# Mutating a minibinder against a Micromonosporaceae response regulatory domain

The target was a response regulatory domain-containing protein from Micromonosporaceae.

Target sequence: MASRPRPLWYPAIAVTASSRIRQEVEQIEQQAGCDIDVTDSLPESRKSARRRPMIIIGTDLVGRVRKPLYCGGIVVVAALDPDDRRAIDHATRINAPHIVALPNGRQWLAAKLLQLMDSR

Starting binder: MTKEEIKELAEKFVSMIEATDSEKEQGILLNELRLIMKNNGVSEDTIYEVLKGIYRKYFIHFNQ

Computed backbone of the complex, before any changes:
């Protein structure tokens, strides 16, 4: 049986209004060598979610997510504090299996993104 | 739910999480655990502590 071609991925998208999280995303782009779109708009993120390898939702906005983000890849919650209660309380509710605490988790996130873009 | 029942439930869900390769399924399992505890009257603070323990062991990434 012939293998299917991989779907065309859009870049990952980060959803945050935090300038600190935006700066961290820029470092991750450099480390991963791939683009990550950044928006502070949940509606904008939902429009293309099925074509994204990853949605990175900042703890500044995660509480505003009322419905699952139907990502083609995975949803990750980004926090600046590993003990941020907002990350735990909301990540589980929205089916986001991973929380990354920045800056210390940059390498994990970059590697995870590259893994998802390669394995489809 | 008693403290012992919560512990047993959490251990069952951890076993299921460890048995699956699917990250999407792992997320669904975490949410199912949360909902079972909530629907059985477990306090939000206790739910948080249980989920934090699981997240810190398996799903929070803050070391390189």
């Amino acid at each position: 049986m012939a293998s299917r071609p991989r779907p065309l991925w859009y870049p990952a998208i980060a959803v945050t209004a935090s300038s600190r999280i935006r700066q961290e995303v820029e470092q991750i782009e450099q480390q991963a060598g791939c683009d990550i779109d950044v928006t502070d708009s949940l509606p904008e993120s939902r429009k293309s979610a099925r074509r994204r390898p990853m949605i990175i939702i900042g703890t500044d906005l995660v509480g505003r997510v009322r419905k699952p983000l139907y990502c083609g890849g995975i949803v990750v919650v980004a926090a600046l504090d590993p003990d941020d209660r907002r990350a735990i309380d909301h990540a589980t509710r929205i089916n986001a299996p991973h929380i990354v605490a920045l800056p210390n988790g940059r390498q994990w996130l970059a590697a995870k993104l590259l893994q998802l873009m390669d394995s489809r | 739910m008693t403290k012992e029942e919560i512990k047993e439930l959490a251990e069952k869900f951890v076993s299921m999480i460890e048995a699956t390769d699917s990250e999407k399924e792992q997320g669904i399992l975490l949410n199912e655990l949360r909902l079972i505890m909530k629907n059985n009257g477990v306090s939000e603070d206790t739910i948080y502590e249980v989920l934090k323990g699981i997240y810190r062991k398996y799903f929070i990434h803050f070391n390189q």

Every structure and binding outcome here came from computation rather than experiment.

## Helix 3, helix 2 and the C-terminal loop

Step 1 set Y48L+L51A+F59M against the starting binder, the first template: predicted binding was weaker. All three mutations sat in binder helix 3. Tyr48 had rested against the target's Arg85 and Ile88, whereas leucine met Asp89 instead. Ala51 hardly reached target Thr92, and Met59 kept the backbone hydrogen bond to target Ile99 and the contact with Pro97 but lost His98. Thinner packing was the likely cost, though no single mutation could be blamed.

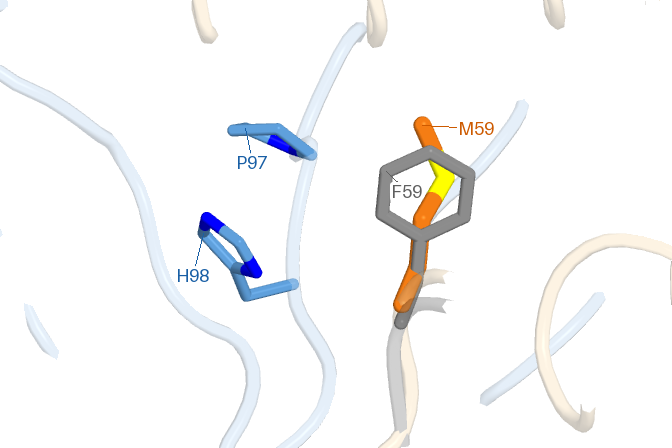
F59M beside target Pro97 and His98, with the old side chain in gray, the new one in orange and target residues in blue. Throughout, dashed lines are the polar contacts of just the one model drawn; only those that persist from model to model count as bonds in the text.

In step 2, the K24Q+I60L+F62G change greatly increased the binder's predicted affinity. In helix 2, Lys24 had hydrogen-bonded to the target backbone at Cys71 and Gly72, and glutamine bonded at Gly73. In the binder's C-terminal loop, Leu60 lay against target Ile99 as isoleucine had. Gly62 gave up phenylalanine's contact with target Pro82 and only brushed Ala101, Asn104 and Gly105. Glycine may have let the loop settle more comfortably, but the contacts did not show which mutation mattered most. This design became the template.

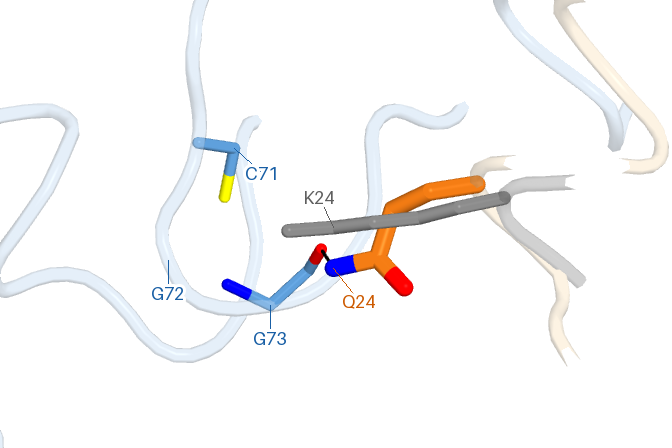
K24Q with target Cys71, Gly72 and Gly73.

With H61Y in step 3, the binder was predicted to grip the target far worse. The loop's His61 had nestled against target His98 and Trp108 and hydrogen-bonded to both. Tyrosine preserved most of this, including the backbone pairing with target Ile99 and Ala101, but lost the bond to Trp108. Binder Phe59 also came away from target His98, and new packing elsewhere did not compensate. The site seemed to suit histidine's compact ring and the placement of its nitrogens.

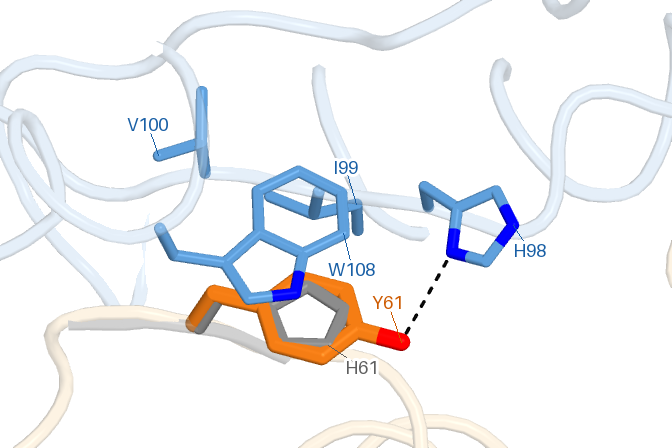
H61Y among target His98, Ile99, Val100 and Trp108.

Step 4 compared Q26H with the template: equivalent in predicted binding. Gln26, in binder helix 2, had made no lasting contact, and histidine only grazed target Pro97. Binder Arg34 lost its packing against target Thr92 at no evident cost. Position 26 appeared peripheral, and the mutation was not kept.

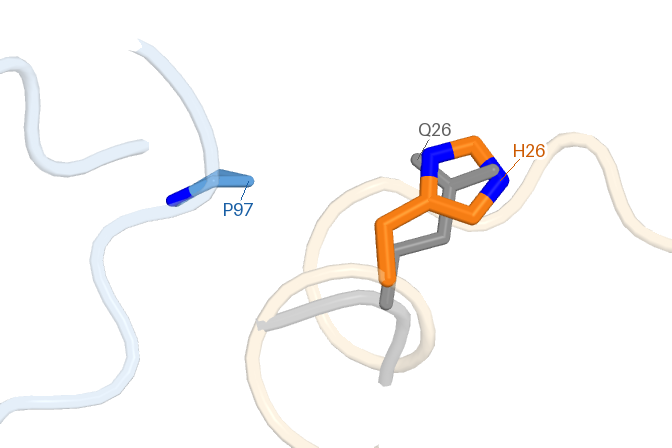
Q26H near target Pro97.

In step 5, Q24N+R34E+Y48R sharply decreased the binder's expected affinity. No reliable bound arrangement emerged, so only the old contacts could be read. Binder Gln24 had bonded to the backbone of target Gly73, binder Arg34 had lain along target Thr92 and Arg93, and binder Tyr48 had covered target Arg85 and Ile88. Shortening an amide, reversing a charge and replacing a ring could each have contributed.

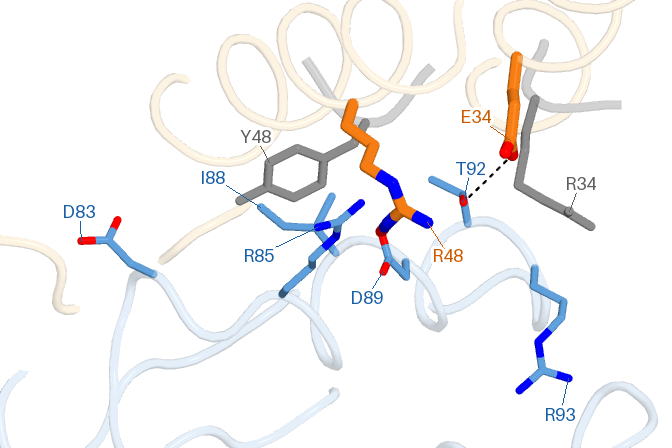
Y48R and R34E with target Arg85, Ile88, Asp89, Thr92 and Arg93.

With G62V in step 6, the binder's modelled grip was worse. Where glycine had only skimmed the target, valine made proper contact with Ala101, and binder Gln64 gained a backbone hydrogen bond to target Asn104. Those gains did not explain the result. Possibly the loop needed a backbone shape that glycine could adopt more easily than a branched residue.

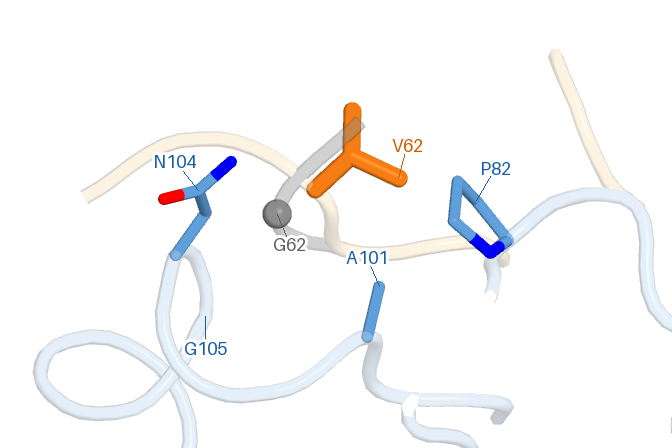
G62V with target Pro82, Ala101, Asn104 and Gly105.

## Helix 3 along the target's helix and strand

Step 7 tested Y48R alone against the template: predicted binding was much weaker. Arginine formed a salt bridge with target Asp89, but it abandoned Ile88 and put a positive charge beside Arg85. The salt bridge from binder Asp45 to target Arg85 disappeared too. Repulsion and the loss of aromatic packing probably outweighed the new ion pair, and this mutation could have been enough to account for step 5.

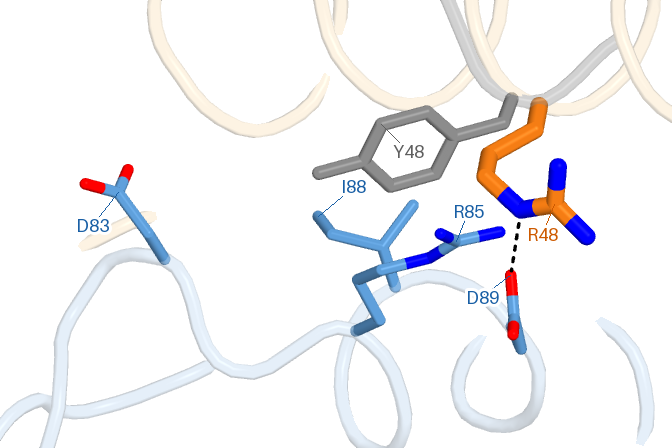
Y48R among target Asp83, Arg85, Ile88 and Asp89.

In step 8, L51M+Y55N+L60E greatly lowered the binder's computed affinity. Met51 still touched target Thr92. Binder Tyr55 had fitted against target Ile88, Ala91 and Ile99 while hydrogen-bonding to Thr92 and Ala96; asparagine kept only Ile88 and bonded to the Pro97 backbone. Binder Glu60 scarcely reached target Ile99, and binder Gln24 lost its bond to target Gly73. The likeliest problem was that polar side chains had replaced those covering a hydrophobic patch.

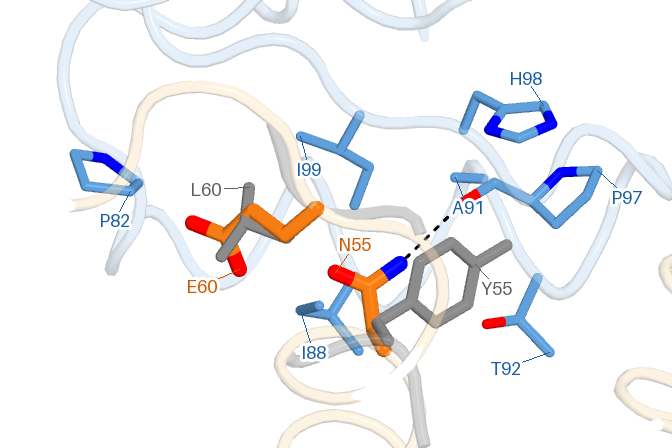
Y55N and L60E with target Pro82, Ile88, Ala91, Thr92, Pro97 and Ile99.

With Y55F in step 9, the binder was expected to hold the target about as well as before. Removing the hydroxyl erased the hydrogen bonds to target Thr92 and Ala96, while the ring stayed against Ile88, Ala91 and Ile99. That suggested the ring did most of the work. An interface hydrogen bond often only repays the cost of taking its partners out of water. The template kept Tyr55.

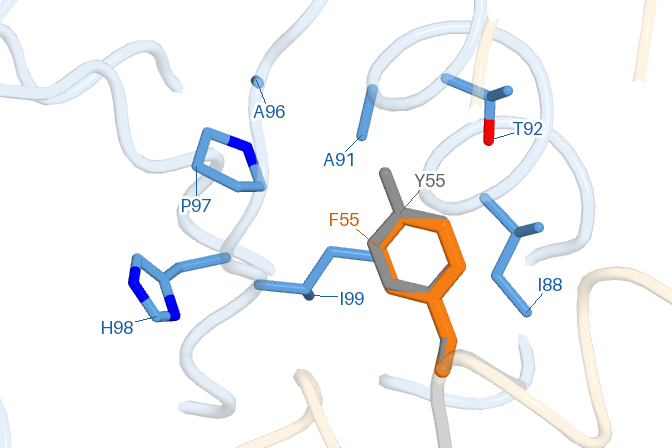
Y55F with target Ile88, Ala91, Thr92, Ala96 and Ile99.

Step 10 put E44Q+L51S+F59T against the template: far weaker, by prediction. Binder Glu44 had made a backbone hydrogen bond to target Arg85, which glutamine only brushed. Ser51 was almost out of reach of target Thr92, and Thr59 lost target His98 while retaining Pro97 and the backbone bond to Ile99. As in step 1, trimming positions 51 and 59 appeared costly, although neither step separated the mutations.

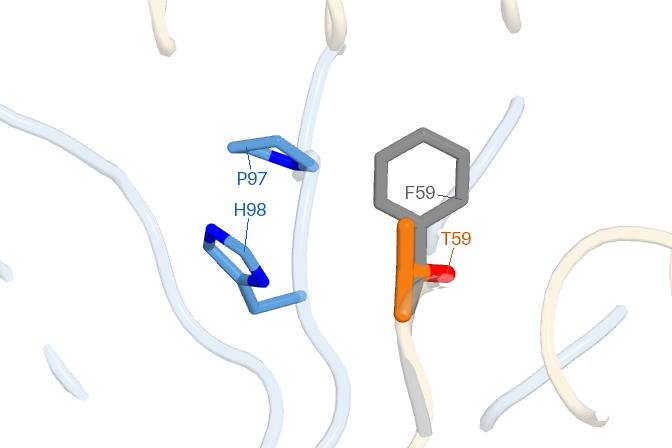
F59T beside target Pro97 and His98.

In step 11, the L51H change increased the binder's predicted affinity. Histidine sat against target Thr92 just as leucine had, and binder Glu23 gained packing against target His98. That extra contact had also appeared in several losing designs, so it was not a sufficient explanation. A flat, partly polar ring may simply have matched the threonine surface better. The His51 design became the template.

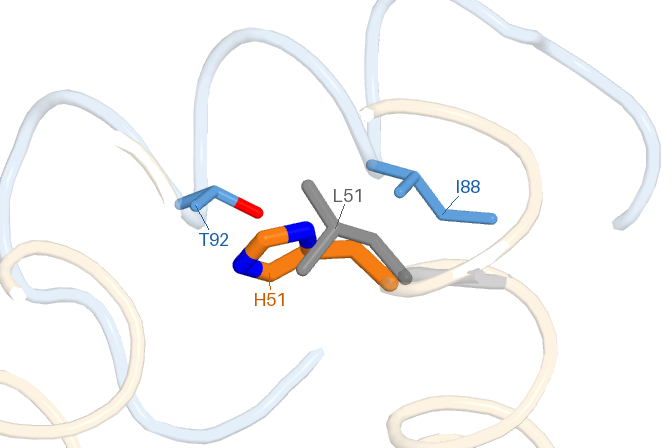
L51H with target Ile88 and Thr92.

## Helix 2 and the surface from target Thr92 to Ile99

With G27S in step 12, the binder gripped the target worse in the prediction. Gly27, in helix 2, had lightly touched target Asn95 and Pro97, and serine pressed against both. Meanwhile binder Gln24 lost hydrogen bonds to the target backbone at Gly72 and Gly73, as did binder Asn31 at Arg93. Even this small side chain seemed to act as a wedge, easing its neighbours away from their partners.

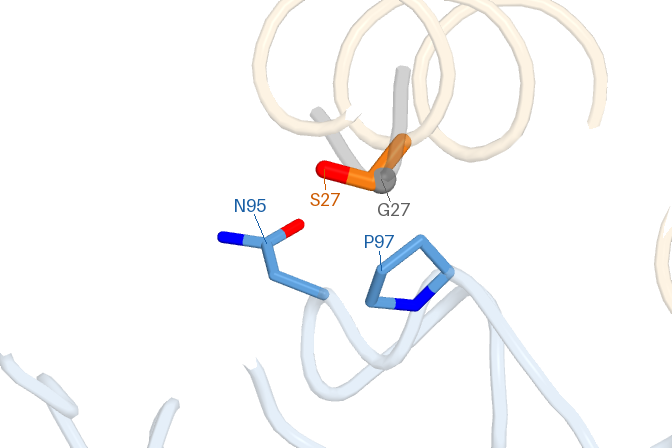
G27S beside target Asn95 and Pro97.

Step 13 weighed H51T against the template: modelled binding was weaker. Threonine still contacted target Thr92, but binder Glu23 lost its packing against target His98, and binder Arg34 came close to the like-charged target Arg93. Since leucine, histidine and threonine all reached Thr92, neither contact nor polarity alone explained the preference. Histidine's size and shape plausibly mattered too.

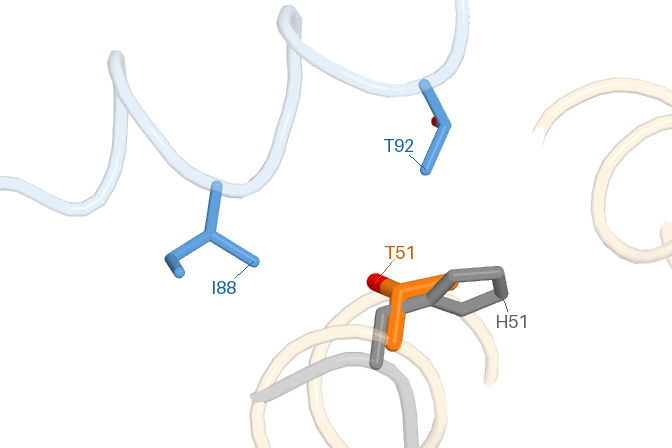
H51T with target Ile88 and Thr92.

In step 14, E23L+L30D+L60F steeply reduced the binder's predicted affinity, and the complex could not be modelled with confidence. Binder Glu23 had hydrogen-bonded to target His98 and formed a salt bridge with Lys112, neither of which leucine could do. Binder Leu30 had sat at the edge of target Thr92, Ala96 and Pro97, where aspartate would have had no obvious countercharge. Binder Leu60 had touched target Ile99, and phenylalanine added bulk there. Any of these could have hurt.

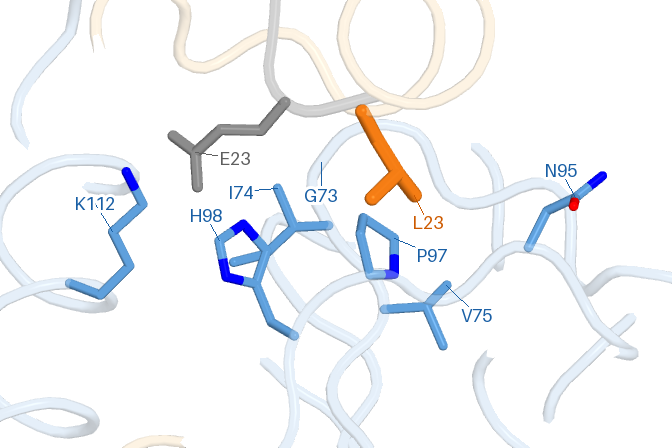
E23L with target Ile74, Pro97, His98 and Lys112.

With I36K in step 15, the binder's predicted grip stayed about the same. Neither isoleucine nor lysine at this helix 2 position made persistent contact with the target, which probably explained why the added charge was tolerated. The template kept Ile36.

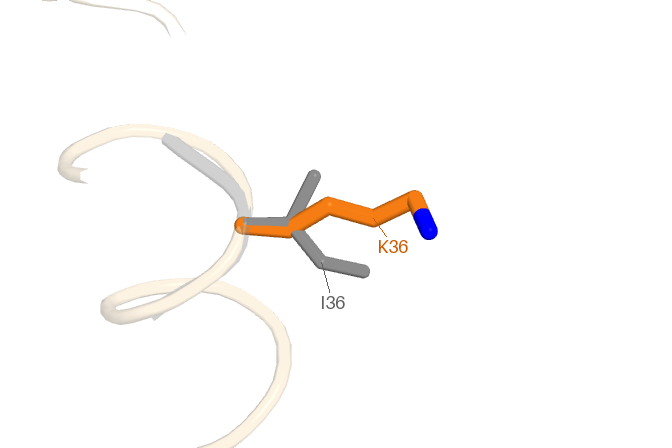
I36K on the binder, with no target residue close enough to be drawn.

## Around target Arg85 and Asn95

Step 16 matched Y48I+H51T+L60M against the template: computed binding was far weaker. There was no trustworthy placement from which to read new contacts. Previously, binder Tyr48 had leaned on target Arg85 and Ile88, binder His51 on target Thr92, and binder Leu60 on target Ile99. H51T had already been unfavorable alone. The larger drop here suggested a further cost from one or both of the other mutations, perhaps from losing the ring at position 48.

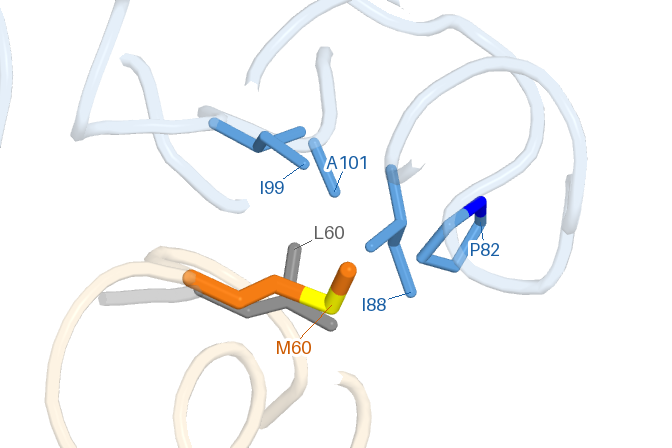
L60M with target Pro82, Ile88, Ile99 and Ala101.

In step 17, I28R+L30F+D45R greatly decreased the binder's expected affinity. Arg28 and Phe30 stayed on the fringe like the residues they replaced, the former near target Asn95 and the latter near Thr92 and Pro97. Binder Asp45 had formed a salt bridge with target Arg85, whereas arginine found no stable partner. Binder Gln24 also lost its bond to the target's Gly72 backbone. The charge reversal was the clearest suspect, though it was never tested alone.

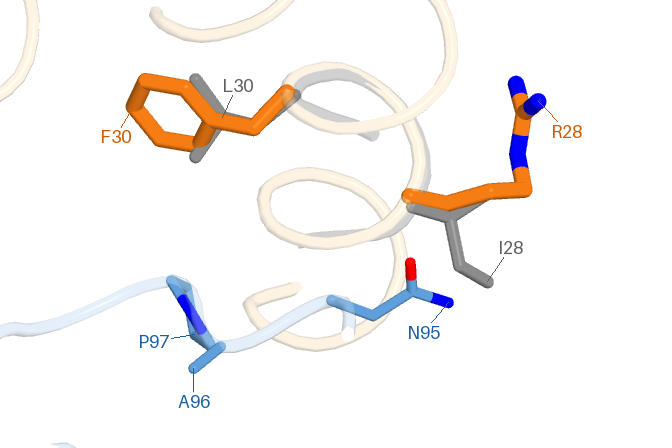
L30F and I28R near target Asn95, Ala96 and Pro97.

## The whole interface

The best design was the template from step 11, which carried K24Q+L51H+I60L+F62G. It was predicted to bind far better than the starting binder, and its interface was modelled with confidence.

Final binder: MTKEEIKELAEKFVSMIEATDSEQEQGILLNELRLIMKNNGVSEDTIYEVHKGIYRKYFLHGNQ

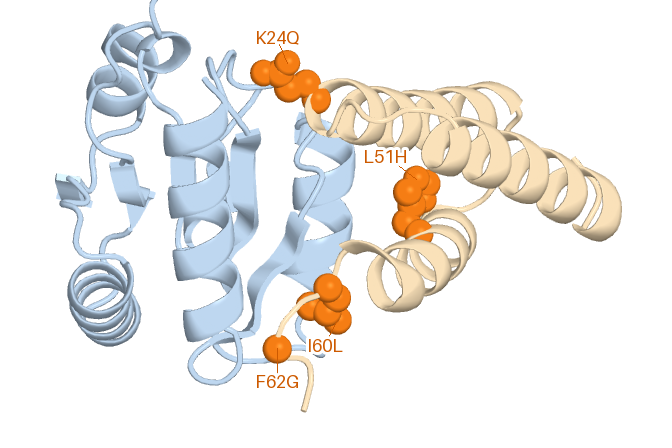
The final complex, with the target in pale blue, the binder in pale orange and the side chains that differ from the start as orange spheres.

Along the target's helix, the predictions favored a row of rings from binder helix 3: Tyr48 against target Arg85 and Ile88, His51 against target Thr92, and tyrosine or phenylalanine at position 55 over target Ile88, Ala91 and Ile99. Salt bridges flanked this row, from binder Asp45 to target Arg85 and from binder Arg56, which was never mutated, to target Asp83.

Along the target's strand, the favored designs paired the backbones of binder Phe59 and His61 with target Ile99, and that of His61 with Ala101 as well. They had a ring at 59, leucine at 60, a histidine at 61 able to bond to target His98 and Trp108, and glycine at 62. In binder helix 2, they kept Glu23 for target His98 and Lys112, Gln24 for the target backbone from Cys71 to Gly73, Asn31 and Arg34 against target Thr92 and Arg93, and glycine at 27. Single mutations supported the preferences at binder positions 27, 48, 51, 55, 61 and 62, while the rest relied on contacts or combined mutations.

The predictions argued against a positive charge near target Arg85, small or charged replacements over the target's hydrophobic patch, a larger ring at binder position 61, and added bulk at binder positions 27 and 62, even where it created new contacts.